Designing a minibinder against a Rhodobacterales cupin type-2 domain-containing protein

Target sequence: MILPNESVPAQTGKSSYPDPFNLGEGHFIYRAFGDVGGLTQFGVSLQTLQPGRQSSQMHWHTEEDEFMLMIHGTLTVVENGVETVVGAGDACCWKAGDTTAHTLRNNSDAPATYLVVGTRAADDVCHYPGLDMLATPQGFTHLNGTPYPKKGDDT

Starting binder, 69 residues: SEFEELAKEARERLKNLPDVDDVELAFEVEFPDGSRAAKFLGRDADGDPVDQIDIFRDGKIRAKPLFQV

Co-folded model of the target and the binder:
Amino acid sequence: MILPNESVPAQTGKSSYPDPFNLGEGHFIYRAFGDVGGLTQFGVSLQTLQPGRQSSQMHWHTEEDEFMLMIHGTLTVVENGVETVVGAGDACCWKAGDTTAHTLRNNSDAPATYLVVGTRAADDVCHYPGLDMLATPQGFTHLNGTPYPKKGDDT
Amino acid sequence: SEFEELAKEARERLKNLPDVDDVELAFEVEFPDGSRAAKFLGRDADGDPVDQIDIFRDGKIRAKPLFQV
């Protein structure tokens, strides 16, 4: 199946992390090529991270491989607090179960564009070192497994 | 069917999330063996995607944050 460039719409990224871990909105734009193409075994998207923004909380996955390829601009890749600048043609691999927590920061004054591939595993757990948060198949929880509040819950 | 019950669960879980105003089927795929996979998106009041749930070919269901990397 050929996907013409114009057939994959740009969408605004927004943080879904529970408070106090929410990263706000408008930090990235993504085009979900894998979803438009009906790919079920992995996600593939073209993402653009805005200047001064961060793509995610620092995280690692128990069951999912992640791949990133720089297309345009520059990013700072952060791995366990160690910063590395990457540009077009540079790539990152984070294999499932590797506890190297990672995120992307755009420390430049221009948007940066990159390709992201991530495998889909039903039993994956995403860990956020130093945060009282897990992303589980059932949703976000505290480290002790207690769910974060849903709509309409009153504490 | 079993898939329709999973789809109903996916929609309900997304509707219960704090920032989700609407739920959309992003895709559904039926395989030659009759198994099905799907993704549902939760959208906020601005119409922007904020969360997702996958239904796998083996009938497993999973919430996943939209930002990865």

The site mixes charged and nonpolar surfaces. Binder D44, D46 and D48 gather around target K14, and the binder's fourth strand meets target E64 and P137. Its last residue, V69, sits against hydrophobic target residues W94, L104 and V116. Nothing here is measured in a lab: structures and outcomes are both computed. Each variant is built on, and compared with, the best design so far, the incumbent.

When introduced into this binder, R62K improves predicted binding. On the fourth strand, lysine keeps arginine's salt bridge to target E64 and trades a hydrogen bond to the target A121 backbone for packing against A121 and D124. Binder D54 also gains a salt bridge to target R120. The shorter cation may fit this acidic patch better. This variant becomes the incumbent.

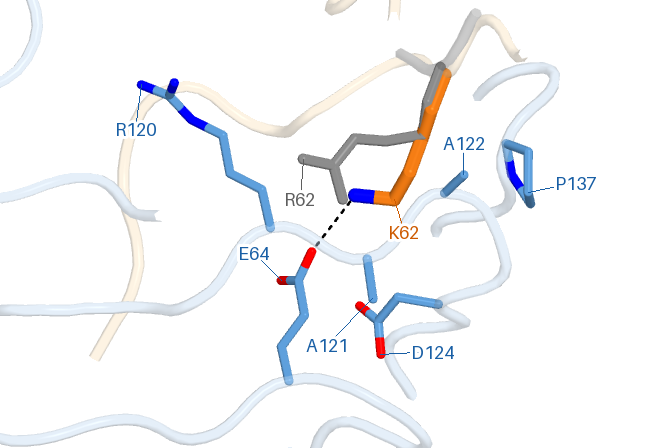
R62K, with the old side chain gray, the new one orange, and target residues, including E64, A121 and D124, blue. In every panel, a dashed line is a polar contact in that particular model; the discussion ignores those that don't recur across predictions.

For this binder, D21E is predicted to be about binding-neutral. The first-strand aspartate has no steady target contact, and glutamate only grazes target K151, so there is probably little to gain. The incumbent stays.

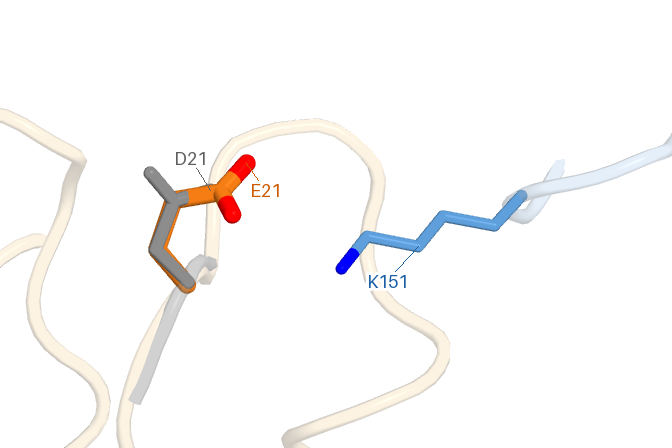
D21E beside target K151.

Think of F27E+K62Y+P65R+L66F as a large downgrade to predicted binding. The variant cannot be placed reliably on the target. It removes the cation paired with target E64 and puts an acid where binder F27 lay against target D35. Either could hurt, but neither is isolated.

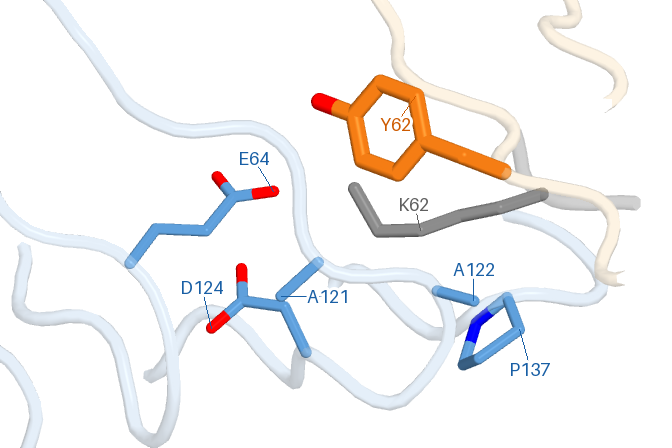
K62Y overlaid on the incumbent's pose, near target E64, D124 and P137.

Introducing N16D+F31I+F56W+K62Y severely impairs modelled binding, again leaving no trustworthy pose. Position 62 loses its charge, and tryptophan may crowd target R120, A121 and A122, where binder F56 fits. The other substitutions alter residues touching target K150 and T40, so the cause remains open.

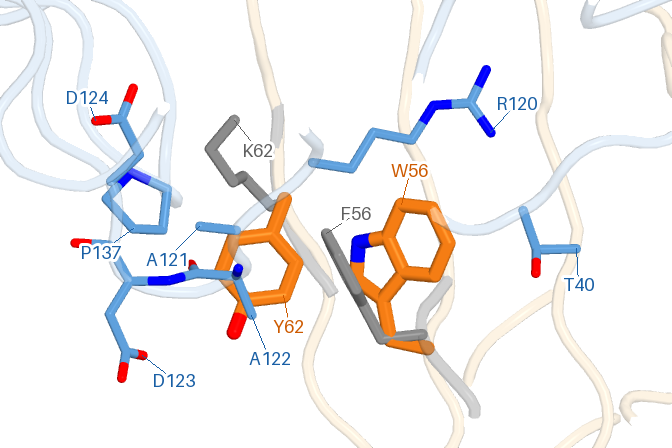
K62Y and F56W overlaid on the incumbent's pose, near target R120, A121 and A122.

F27M+K39V+K62W+V69I is predicted to hinder binding greatly, and its placement is uncertain. Binder K39 and K62 form salt bridges with target D35 and E64 respectively. Losing both charges is a plausible cause, though the other substitutions cannot be judged separately here.

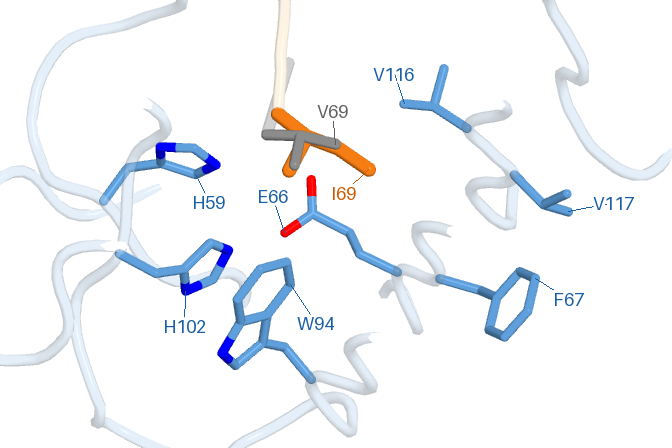
V69I with target H59, W94 and V116.

Think of P18D as a major downgrade to computed binding. The loop proline rests against target K150, whereas aspartate sits near the like charge of target D153. Binder K15 and N16 lose their backbone hydrogen bonds to target K151, although neighbouring residues gain some packing. Repulsion and the loss of proline's rigidity may both contribute.

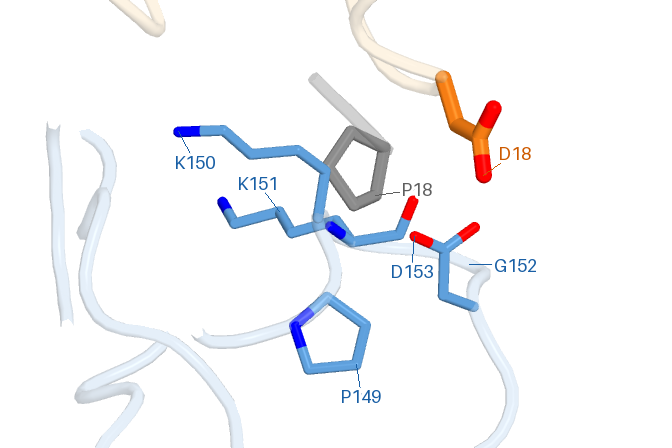
P18D beside target K150, K151 and D153.

When introduced together, N16D+K60T+A63E+L66Y sharply impair predicted binding. The original residues make backbone hydrogen bonds to target K151 and P137 and touch target A122 and Y30. With no dependable pose for the variant, the contacts cannot say which change matters.

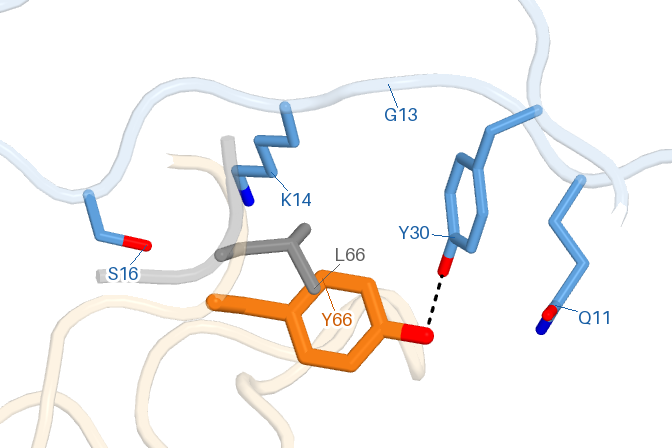
L66Y with target G13, K14 and Y30.

For this binder, V29N+F56W+K62I+P65K is expected to hinder binding badly, and no clear pose emerges. Isoleucine cannot keep the salt bridge to target E64. Polar side chains also replace binder V29, against target G38 and T40, and binder P65, against target A135 and F140. Burying such groups without partners is generally costly.

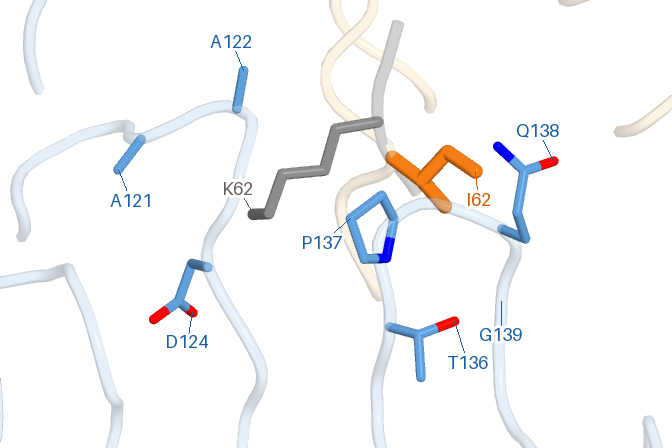
K62I overlaid on the incumbent's pose, near target A122, D124 and P137.

Think of V50A as a downgrade to predicted binding. This third-strand position still touches target K14, but binder D46 and D48 lose their salt bridges to that lysine. Valine's bulk may help hold the lysine where the acids can reach it.

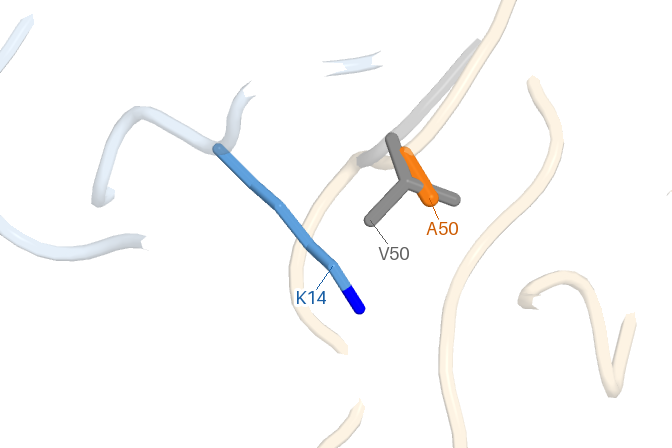
V50A against target K14.

Introducing L17Y+D51S+D54Q+F67Q impairs computed binding. Binder Y17 picks up packing against target K150, and binder Q67 hydrogen bonds to target Q47. However, position 54 trades its salt bridge with target R120 for a hydrogen bond to the target T40 backbone, and binder K62 loses some packing. The gains apparently do not cover the losses.

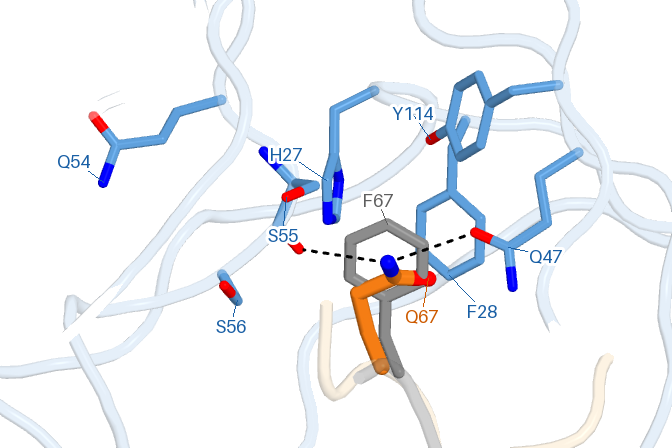
F67Q with target F28, Q47 and S55.

F56M+K64N+Q68H+V69Q greatly hinders modelled binding and leaves the pose unresolved. Asparagine cannot reproduce binder K64's salt bridge to target E64, and glutamine brings a polar amide to the position facing target W94, L104 and V116. Both are reasonable suspects, neither tested alone.

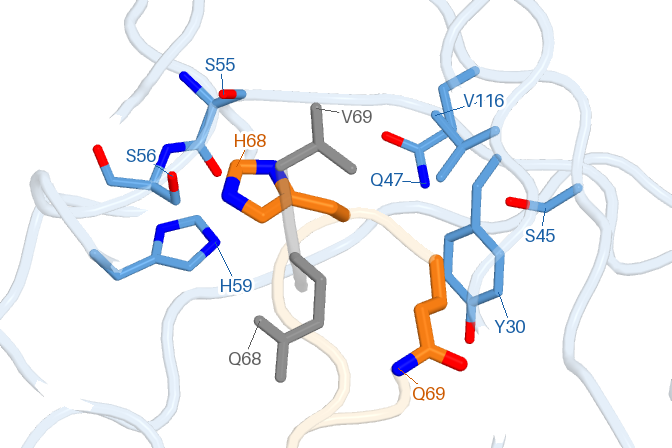
V69Q and Q68H overlaid on the incumbent's pose, near target S55, S56 and V116.

Think of A37V+P49S+K62R+A63L as a large predicted downgrade to binding. The binder sits differently: its residue 62 leaves target E64 for T40, residue 37 moves from target T40 to V36, and residue 49 shifts to target K14. Binder R13 and residue 63 both lose their hydrogen bonds to target P137. The contacts do not reveal which substitution drives the move.

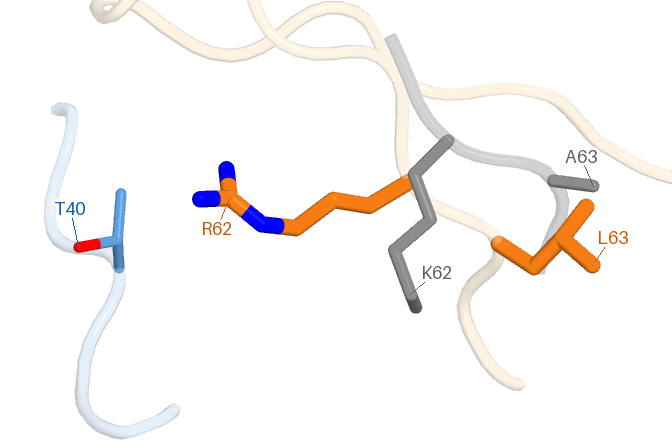
K62R and A63L near target T40, with the old binder overlaid on the new pose.

When introduced into this binder, F27Y+D48E+D51N+I61E strongly impairs predicted binding. Tyrosine gains a hydrogen bond to target R120, but binder D54 loses its salt bridge there. Binder E48 turns to the target T12 backbone, and neither it nor binder D46 pairs with target K14 any longer. These lost charge pairs may explain the drop. The incumbent still carries only R62K.

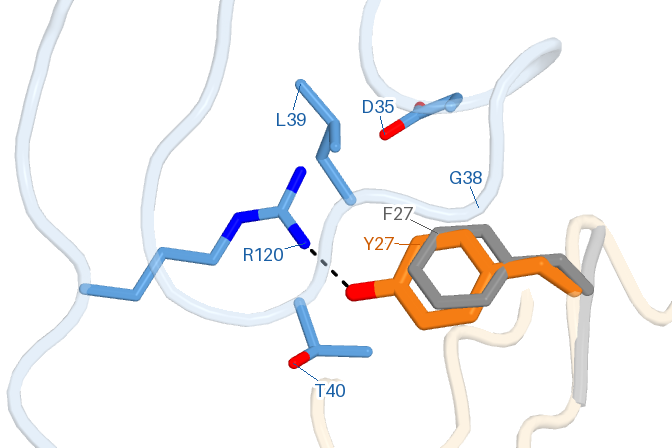
F27Y with target D35, G38 and R120.

For this binder, F27M+P49S+D51M+A63L helps predicted binding. On the first strand, flexible M27 keeps contact with target D35 and G38, leaves R120, and reaches L39 and T40. On the third, S49 forms backbone hydrogen bonds with target T12 and K14, plausibly helped by the amide hydrogen that proline lacks, and also bonds to target Y30. Binder M51 lies against target F140, whereas aspartate only brushed target S16. Binder L63 keeps the backbone bond to target P137 and adds packing against Q138 and G139.

No single substitution can take the credit. F27M, P49S and A63L all appear in earlier variants that fare much worse, so context evidently matters. All four are carried forward in the new incumbent.

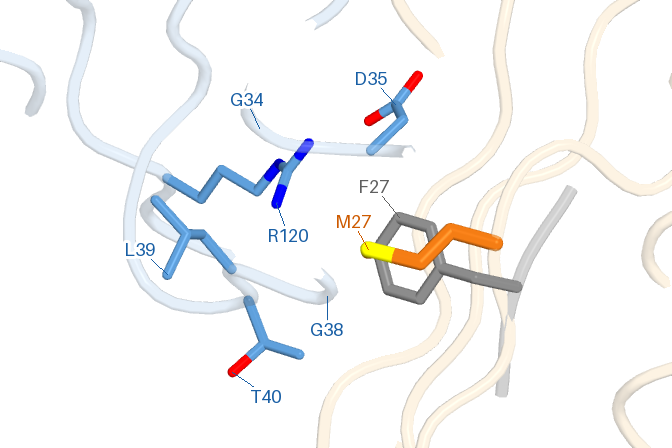
F27M with target D35, G38, L39 and T40.

Think of V69I as roughly neutral for computed binding. Isoleucine keeps the backbone hydrogen bonds to target S55 and S56 and the packing against W94, L104 and V116, though not M68. The patch seems to tolerate an extra carbon without rewarding it, and valine stays.

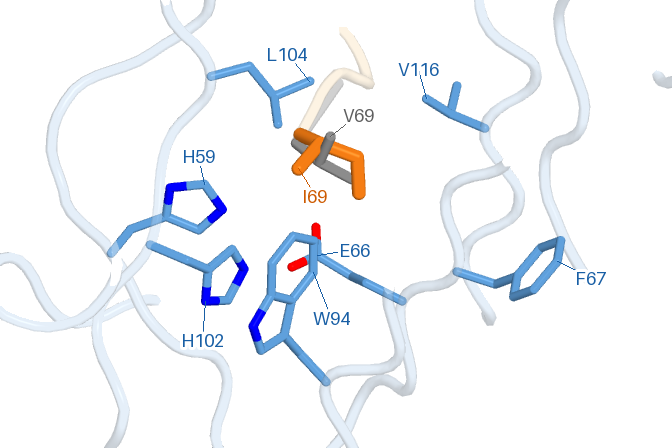
V69I with target W94, L104 and V116.

Introducing K15E has essentially no effect on predicted binding. This helix residue bonds to target K151 through its backbone both before and after, which probably explains why reversing its charge matters so little. The incumbent is unchanged.

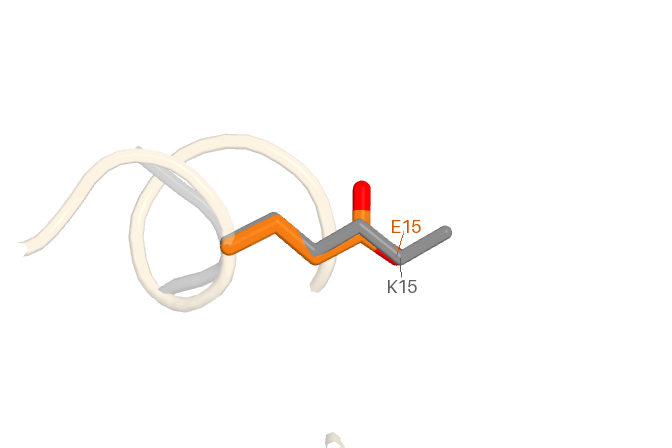
K15E, with no target residue close enough to draw.

For this binder, K62L is predicted to hinder binding severely. In the incumbent, lysine forms salt bridges with target E64 and D124 and a hydrogen bond to the target A121 backbone. Leucine's side chain can make none of these, and no reliable pose remains. This isolated substitution suggests that the charge is important, consistent with the earlier variants carrying tyrosine, tryptophan or isoleucine here.

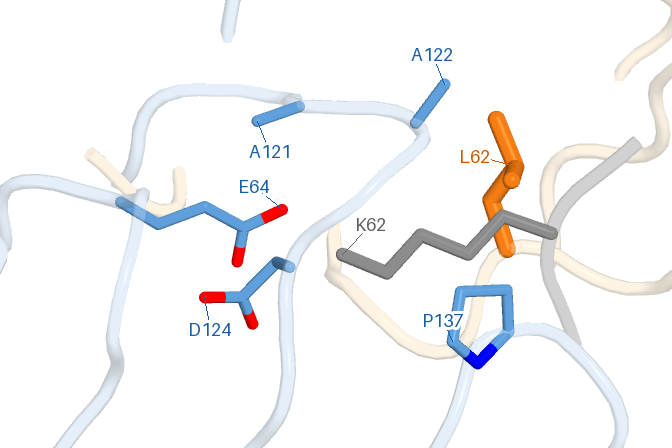
K62L overlaid on the incumbent's pose, near target E64, A121 and D124.

The best design overall is F27M+P49S+D51M+R62K+A63L. It has a confidently modelled interface and is predicted to bind far better than the start.

Final sequence: SEFEELAKEARERLKNLPDVDDVELAMEVEFPDGSRAAKFLGRDADGDSVMQIDIFRDGKIKLKPLFQV

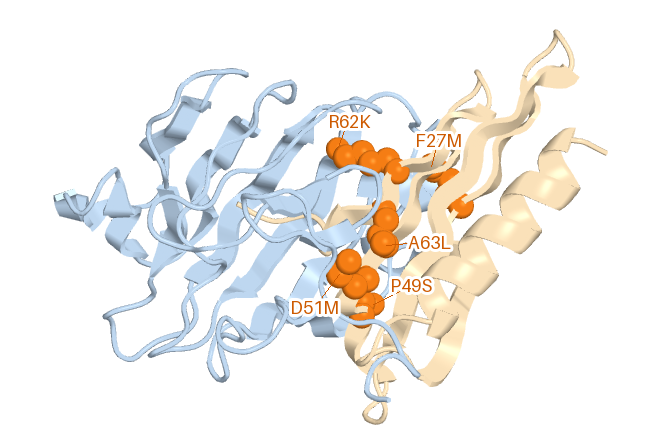
The final complex, with the target pale blue, the binder pale orange, and side chains that differ from the start as orange spheres.

For this target, the predictions favor lysine at binder position 62, facing target E64 and D124. Arginine serves less well, and every variant with an uncharged residue there fares far worse. They also favor proline at binder 18 beside target K150, and valine over alanine at binder 50, next to the aspartates at 44, 46 and 48 that pair with target K14. At binder 69, either valine or isoleucine suits the hydrophobic patch around target W94.

With support only as a set, the predictions favor methionines at binder 27 and 51, serine at 49 for backbone pairing, and leucine at 63. Combined substitutions also hint at keeping binder D54 and F56 against target R120, and binder K39 and K64 opposite target D35 and E64. The things to avoid are breaking these charge pairs, placing an acid at binder 18 near target D153 and, more tentatively, putting polar side chains at the binder's packing positions 29, 65 and 69.